Tuning a nanobody against an exposed strand of a monooxygenase

An exposed beta strand poses an awkward chemical problem. Its backbone offers hydrogen bonds that almost any sequence could make, while its side chains and the nearby helices present a mixture of charged and greasy groups that a binder has to accommodate. The target here is an antibiotic biosynthesis monooxygenase from the Bacteroidota/Chlorobiota group. All structures and outcomes below are computed, and none has been confirmed by experiment.

Target sequence: MKQIFIDQFIVPAIAQQEFKERMKVNRDFIKKLDGFVEDKAYERHDERGNLICITTAIWENEYVLQKAKEAVQQLYQQQGFDMKAMLQRLHISMERNTYQAITD

Starting nanobody: QVKLEESGGGSVQAGGSLRLSCAASGHTENFLAMGWFRQVPGKEREGVARIRRSNGNTWYADSVRDRFTISQDNAKNTVYLQMNSLKLEDTAIYYCTLSRILTDDSPDDWDVWGQGTQVTVSS

Modelled complex:
Amino acid sequence: MKQIFIDQFIVPAIAQQEFKERMKVNRDFIKKLDGFVEDKAYERHDERGNLICITTAIWENEYVLQKAKEAVQQLYQQQGFDMKAMLQRLHISMERNTYQAITD
Amino acid sequence: QVKLEESGGGSVQAGGSLRLSCAASGHTENFLAMGWFRQVPGKEREGVARIRRSNGNTWYADSVRDRFTISQDNAKNTVYLQMNSLKLEDTAIYYCTLSRILTDDSPDDWDVWGQGTQVTVSS
């Protein structure tokens, strides 16, 4: 059953360039992984000037989604990148959930 | 810069109740959730309850579901844990937490931790 992986970020103005650079690295990487179906990224700005960004990634099934999560963690380790530390340093909020499509 | 202060811990007999409070000070605007963890000496910390600040949605560990209630007062930047029907196994240090990260499938990625408050349940 396809898995829809959705992140919502709240990104302060000063953090937006670095956030978008990391987002591009991650999105370019996941497109190469087995079981990747598609991804989309959407944005708006709130009244405080924060970037509100939603990313969606669709995976063929739960197994390949789990393998993709492992692959992303391995990429982070190879690059010396710590996502939680970046979010904390830049004051970025992230809500992450996994969905399944409503079928008729 | 953001600090958490827990209160309301103490000793109580099994079957009793306690109410924990946690007040956050500093700039909290970018935090999505507040919650409670507990730790028994010699064991790993475990999540107890979590509340999403924007809409009040809650999560509870199975071991405390239907006995504990988390609630919030956003005007005071305060979260509460009402603990009813307390059991011996609820004895632990209880920590208040704040997080910029909220997930449905991750253990616990929490940014700010309080110093903890002791809860002791006796027979």
């Amino acid at each position: 059953m396809k898995q829809i992986f959705i992140d919502q970020f709240i990104v302060p103005a000063i953090a937006q360039q670095e956030f978008k650079e990391r987002m591009k690295v991650n999105r370019d990487f996941i497109k190469k992984l087995d079981g990747f179906v598609e991804d989309k990224a959407y944005e708006r700005h709130d009244e405080r000037g924060n970037l509100i960004c939603i990313t969606t990634a669709i995976w063929e099934n739960e197994y390949v989604l789990q393998k993709a999560k492992e692959a992303v963690q391995q990429l982070y380790q190879q690059q010396g990148f710590d996502m939680k530390a970046m979010l904390q340093r830049l004051h970025i909020s992230m809500e992450r959930n996994t969905y399944q499509a409503i079928t008729d | 810069q953001v600090k958490l202060e827990e209160s309301g811990g103490g000793s109580v007999q099994a079957g009793g109740s306690l109410r924990l409070s946690c007040a956050a000070s500093g700039h909290t605007e970018n935090f999505l959730a507040m919650g409670w963890f507990r730790q028994v000496p010699g064991k790993e910390r475990e999540g107890v309850a979590r509340i999403r600040r924007s809409n009040g949605n809650t999560w509870y560990a199975d071991s405390v579901r239907d006995r504990f209630t988390i609630s919030q007062d956003n005007a005071k930047n305060t979260v509460y844990l009402q603990m009813n029907s307390l059991k011996l196994e609820d004895t632990a240090i209880y920590y208040c937490t704040l997080s910029r990260i909220l997930t449905d499938d991750s253990p616990d990625d929490w940014d700010v931790w309080g110093q903890g408050t002791q809860v002791t349940v006796s027979s």

Numbering is sequential along each chain, with no antibody scheme applied. At the start, the nanobody's CDR3 runs along the target strand at Met94 and Arg96, with CDR1 and CDR2 alongside. Mutations are always in the nanobody, and each design is compared with the parent, meaning the best design so far.

The first design is D105S, in CDR3, where Asp105 forms a salt bridge with the target's helical Lys69. The mutation is predicted to be harmless. Serine finds no lasting partner, and the nanobody's Thr103 loses touch with target Arg96, so this salt bridge appears to be dispensable.

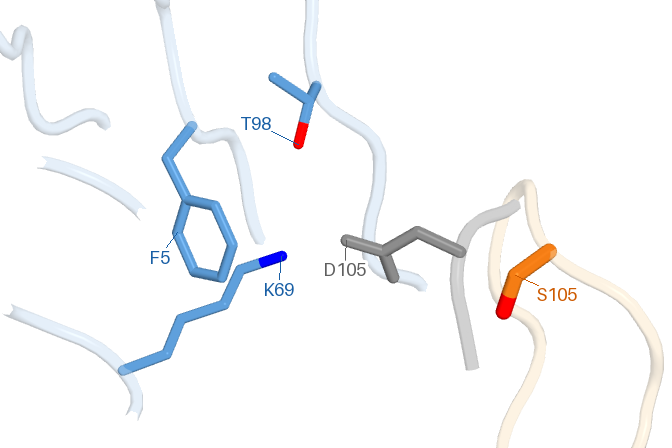
D105S near target Phe5, Lys69 and Thr98, with the old side chain in gray, the new one in orange and target residues in blue. Only one of the repeated predictions is pictured each time, with dashes for its possible hydrogen bonds; the text follows the consensus of the predictions, so the two can differ.

D105E lengthens the same aspartate that pairs with target Lys69. Computed binding stays about level. Glutamate keeps the salt bridge, while the nanobody's Asn30 and Arg100 lose their hydrogen bonds to target His91. The parent is unchanged.

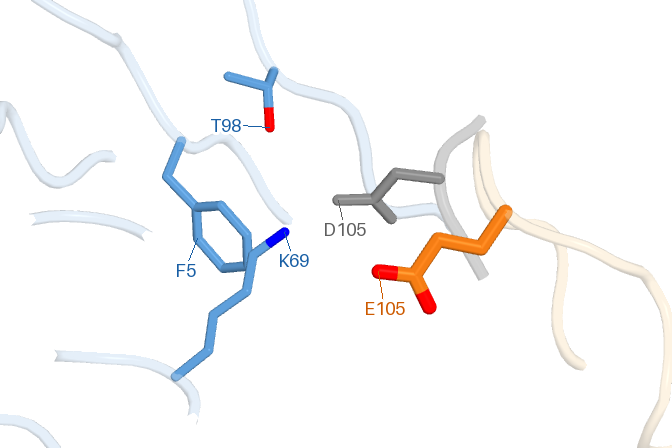
D105E with target Phe5, Lys69 and Thr98.

Next is T103Q, at a CDR3 threonine that rests against the target's Arg96. This is predicted to be harmless. Glutamine lies against the same arginine, suggesting that the position has room for a longer polar side chain but gains little from it.

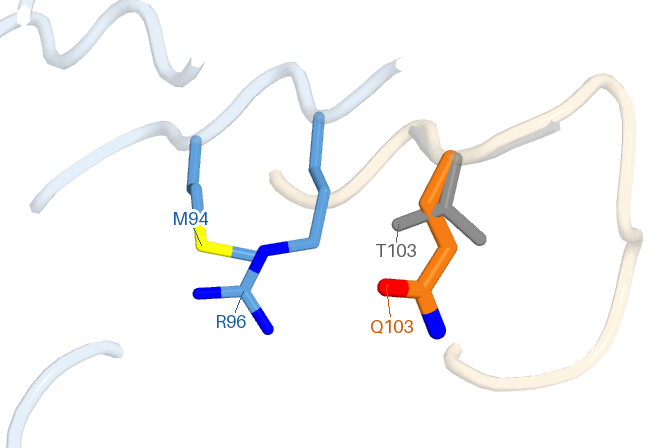
T103Q beside target Met94 and Arg96.

L102T and T103W come together. Leu102 pairs its backbone with target Met94 and Arg96 and leans on Glu95, while Thr103 touches Arg96. Computed binding goes down. The model no longer places the nanobody reliably, so there are no new contacts to read. Either mutation might disturb the strand pairing.

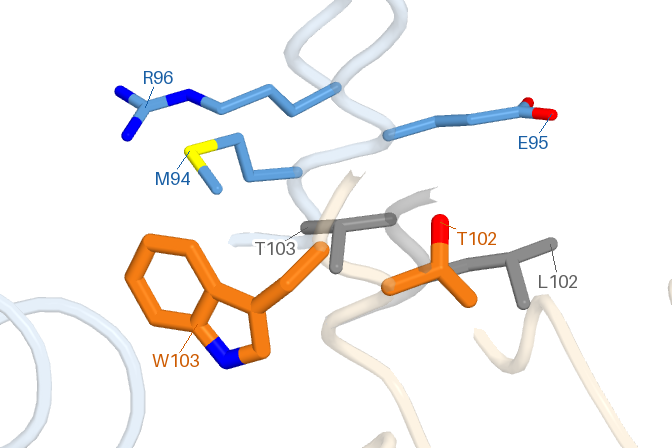
L102T and T103W with target Met94, Glu95 and Arg96.

Another design combines L32W in CDR1 with R52Q in CDR2. Leu32 sits against the target's Ser93 and Glu95, and Arg52 makes a salt bridge with that glutamate. The pair is predicted to be very harmful, and the binding geometry is too uncertain to interpret. Crowding by tryptophan and loss of the positive charge are both plausible causes.

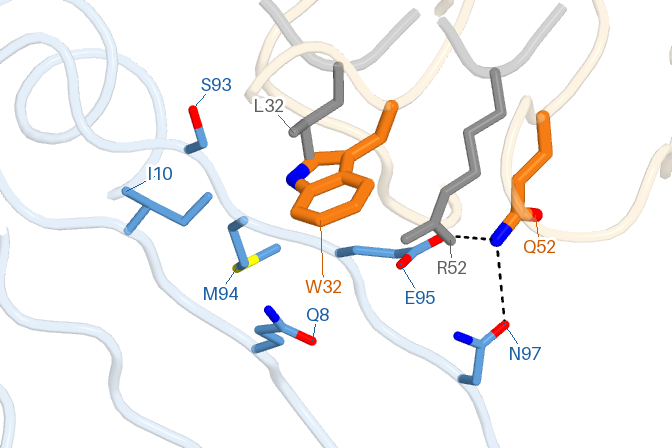
L32W and R52Q near target Ile10, Ser93, Glu95 and Asn97.

L102V shortens the leucine that touches target Glu95 and pairs with Met94 and Arg96. Computed binding hardly moves. Valine keeps the backbone hydrogen bonds but leaves Glu95, and the nanobody's Asn30 loses its bond to target His91. Valine is comfortable in strands, which may explain why it is tolerated.

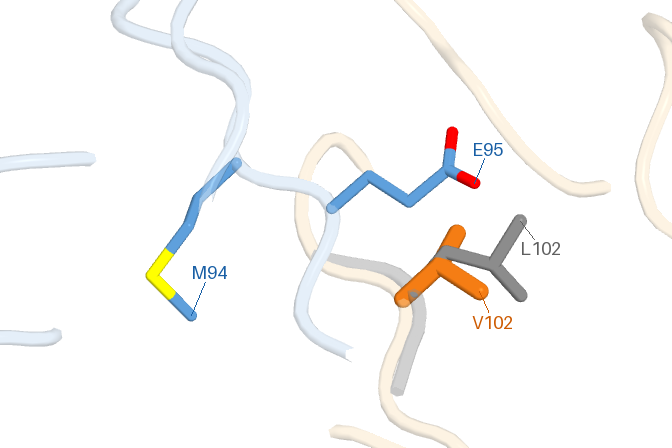
L102V next to target Met94 and Glu95.

L32I is then combined with R100E. Leu32 contacts target Ser93 and Glu95, while Arg100 in CDR3 hydrogen bonds to His91, lies against His91 and Ile92, and pairs its backbone with Met94. Computed binding goes down. Ile32 adds contact with Met94 and the nanobody's Asp111 gains a salt bridge to target Lys84, but Glu100 keeps only the backbone pairing. Losing arginine's side-chain contacts may be the cost, though neither mutation is tested alone.

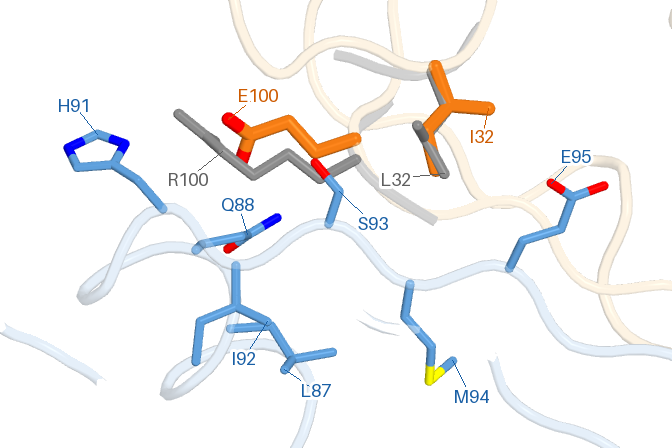
R100E and L32I around target His91, Ile92, Ser93, Met94 and Glu95.

D109Y replaces a CDR3 aspartate that lies against the target's helical Lys84. The prediction is that it is harmless. Tyrosine keeps that contact and hydrogen bonds to target Gln88, and the nanobody's Thr103 gains a bond to the backbone of target Arg96. Extra contacts need not bring an advantage, and the starting design remains the parent.

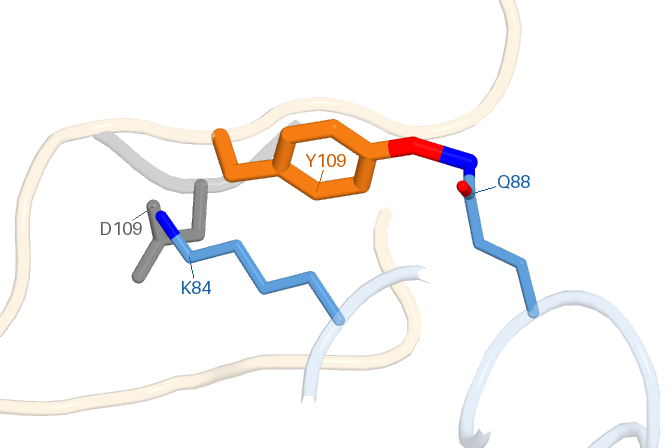
D109Y with target Lys84 and Gln88.

R52K swaps the CDR2 arginine that forms a salt bridge with target Glu95. Computed binding goes up, and this design becomes the parent. Lysine keeps the bridge, and the only other change is that the nanobody's Thr103 moves off target Arg96. The contacts do not explain the gain.

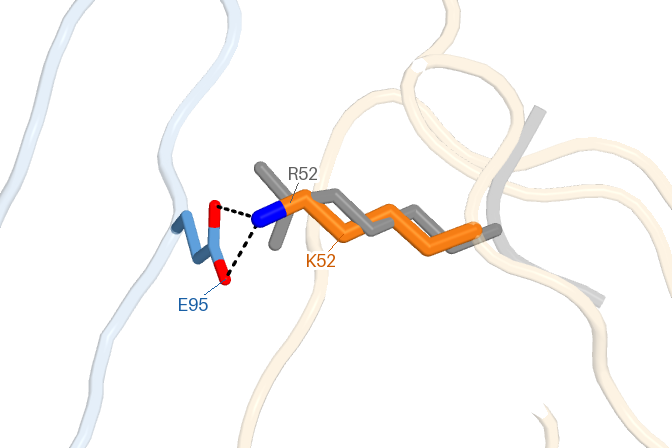
R52K facing target Glu95.

On that background comes R100W. Arg100 here touches and hydrogen bonds to target His91, with its backbone paired to Met94. The mutation is predicted to be helpful and is carried forward. Tryptophan keeps the pairing and settles against Ser93. In CDR1, His27 now meets target His91, and Asn30 trades its bond to His91 for contact with Ile10. A few CDR3 contacts shift too. The broad ring may fill space beside the strand and help seat CDR1.

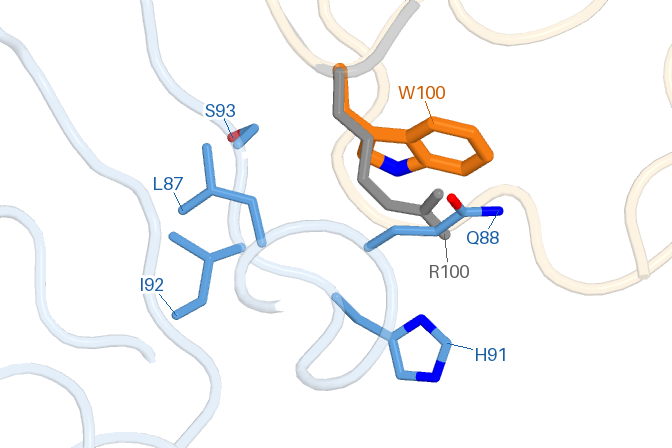
R100W among target Leu87, Gln88, His91, Ile92 and Ser93.

W100T puts a small side chain in place of that tryptophan, which lies on target Ser93 and pairs with Met94. Computed binding goes down sharply. Threonine makes both of those contacts, but the nanobody's Asn30 loses target Ile10. Size therefore seems to matter here, since threonine can reach the same residues while covering much less surface.

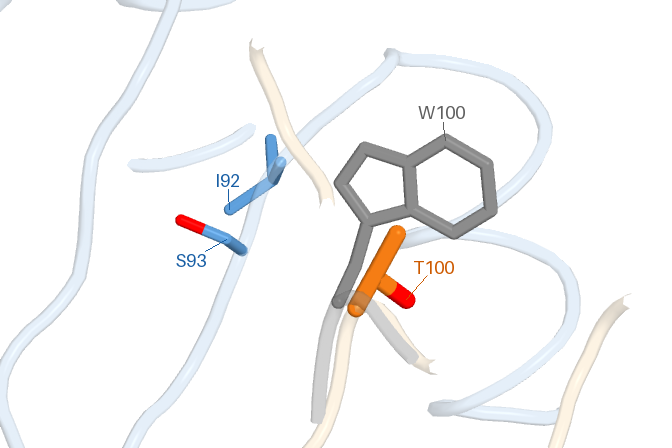
W100T beside target Ile92 and Ser93.

D109E extends Asp109, which in the current parent forms a salt bridge with target Lys84. It is predicted to be harmless. Glutamate preserves the bridge, although the nanobody's Ile101 loses contact with that lysine. A flexible lysine can probably accommodate either acid.

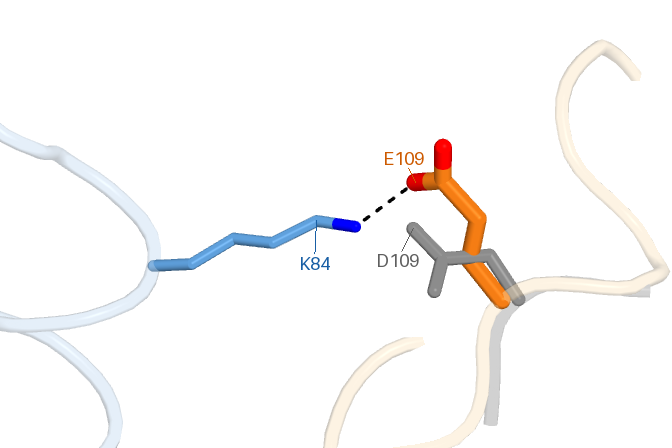
D109E with target Lys84.

In CDR1, H27S removes a histidine that touches and hydrogen bonds to the target's loop residue His91. Computed binding is essentially unchanged. Serine has no consistent contact with the target, which suggests that the meeting of the histidines contributes little.

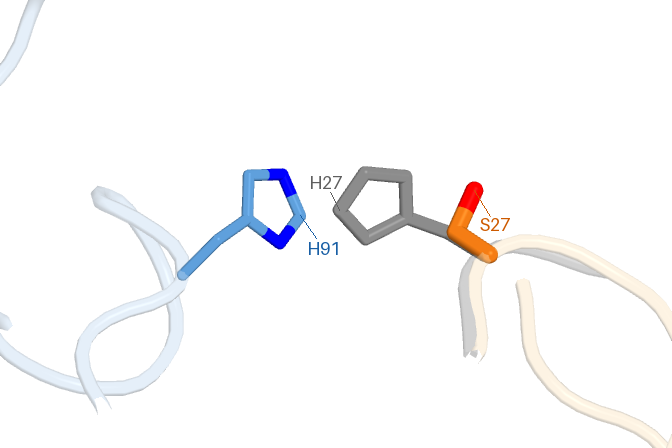
H27S near target His91.

H27Q offers a longer polar replacement for the same histidine, again opposite target His91. This too is predicted to be harmless. Glutamine only grazes His91, consistent with a permissive position at the rim of the interface. His27 stays in the parent.

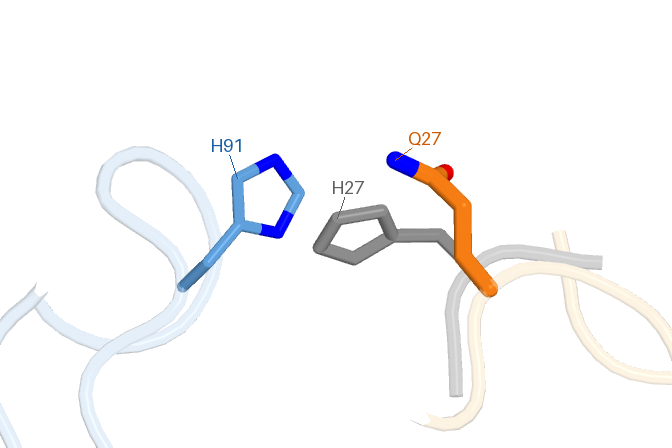
H27Q near target His91.

L102F enlarges Leu102, whose contacts in this parent are its backbone bonds to target Met94 and Arg96. Computed binding goes down. Phenylalanine keeps those bonds and adds contact with Glu95, so the contacts alone give no explanation. One possibility is that a rigid ring fits poorly where the smaller leucine and valine are comfortable.

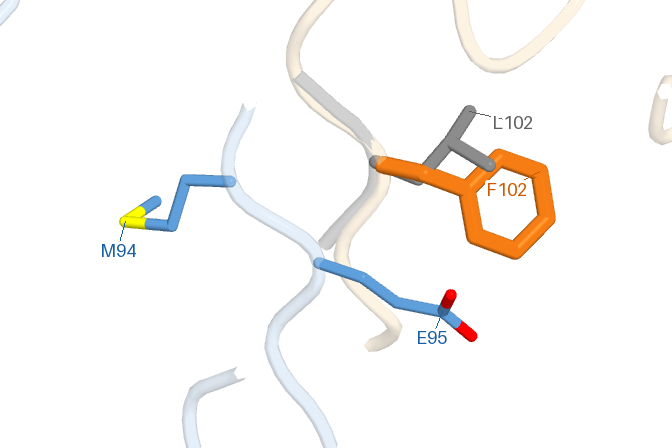
L102F next to target Met94 and Glu95.

K52R and D105E are made together. Lys52 forms a salt bridge with target Glu95, and Asp105 with target Lys69. The combination is predicted to be helpful and becomes the parent. Both bridges persist, the nanobody's Thr103 and Asp104 gain hydrogen bonds involving the backbone at target Arg96 and Asn97, and its Leu32 loses contact with Met94. Closer strand pairing may account for the gain, but neither mutation can take the credit. Earlier, D105E was neutral and lysine beat arginine at 52, so the background, now including Trp100, seems to matter.

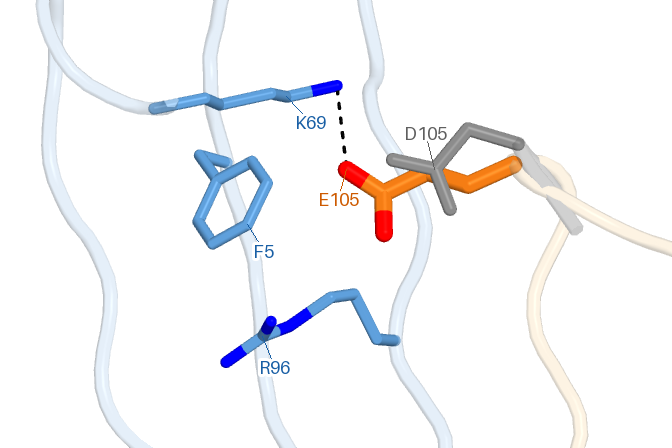
D105E with target Phe5, Lys69 and Arg96.

I101F and L102A alter neighbors in CDR3. Ile101 nestles against the target's helical Lys84 and Leu87, and Leu102 pairs with Met94 and Arg96. Computed binding goes down a long way. Phe101 keeps the helix contacts and reaches Met94, and Ala102 keeps the pairing, but the nanobody's Asn30 and Asp104 lose backbone bonds to target Ser93 and Asn97. Despite some new contacts elsewhere, the ring may be too bulky, or alanine may support the strand poorly.

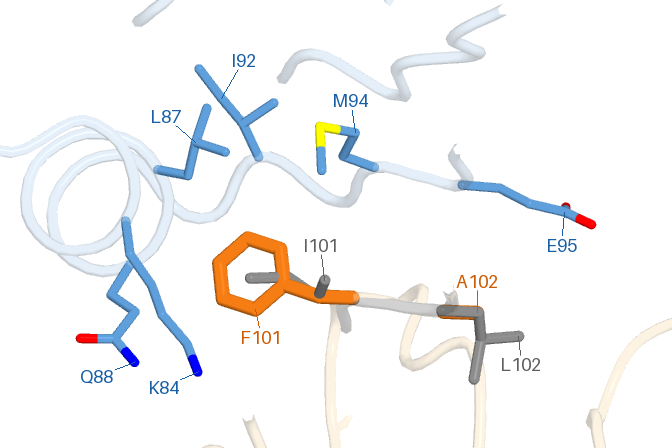
I101F and L102A among target Lys84, Leu87, Met94 and Glu95.

L32M arrives with I101V. Leu32 touches target Ser93 and Glu95, and Ile101 touches Lys84 and Leu87. These are predicted to be strongly harmful together. Met32 retains only Ser93, while Val101 leaves the helix and contacts Met94. Both mutations keep a hydrophobic side chain, so the loss probably reflects shape, at either position or both.

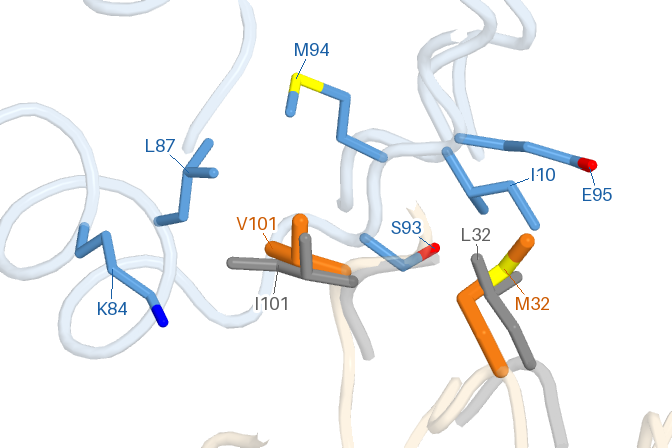
L32M and I101V with target Lys84, Leu87, Ser93, Met94 and Glu95.

L32I is paired with D104L. Leu32 lies against target Ser93 and Glu95. Asp104 in CDR3 makes backbone hydrogen bonds with Arg96 and Asn97, rests on Asn97 and bonds to the backbone of Thr98. Computed binding goes down steeply. Ile32 keeps its contacts and adds Met94, whereas Leu104 merely brushes Arg96 and Asn97. Losing that polar network is the likelier cause, although L32I also appeared in an earlier harmful pair and cannot be cleared.

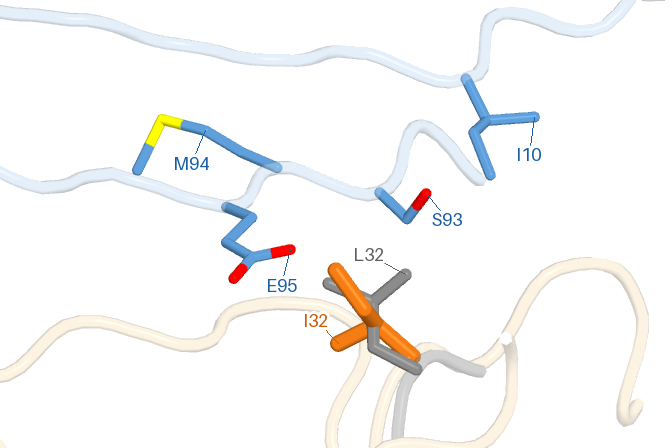
L32I near target Ile10, Ser93, Met94 and Glu95.

The best design overall is the one produced by K52R with D105E. Because position 52 returns to arginine, it differs from the start only by R100W and D105E. Its computed binding is far better than the start's, and its interface is confidently modelled.

Final nanobody: QVKLEESGGGSVQAGGSLRLSCAASGHTENFLAMGWFRQVPGKEREGVARIRRSNGNTWYADSVRDRFTISQDNAKNTVYLQMNSLKLEDTAIYYCTLSWILTDESPDDWDVWGQGTQVTVSS

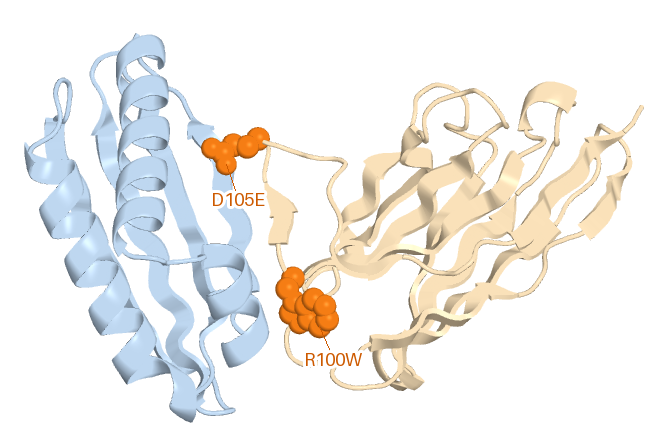
The whole final complex, with the target in pale blue, the nanobody in pale orange and the side chains that differ from the start as orange spheres.

For this target, the predictions favor a CDR3 that pairs with the strand from Met94 to Thr98 through nanobody positions 100, 102 and 104. Position 100 does best with a large side chain, tryptophan, over target Ser93. Position 102 takes leucine or valine. The best design also keeps Ile101 against target Lys84 and Leu87, Asp104 by Asn97 and Thr98, and Leu32 over Ser93 and Glu95, though the evidence for these comes only from paired mutations. Target Glu95 is matched by a positive residue at 52, with the choice of arginine or lysine apparently depending on context. Positions 27, 103, 105 and 109 tolerate the single substitutions tried, even those that remove a contact.

The predictions argue against threonine at 100 and phenylalanine at 102 and, less directly, against reshaping 32 or 101, removing the charge at 52, or putting an acid at 100 or a greasy residue at 104. They favor preserving the strand pairing and the fit around it over simply adding contacts.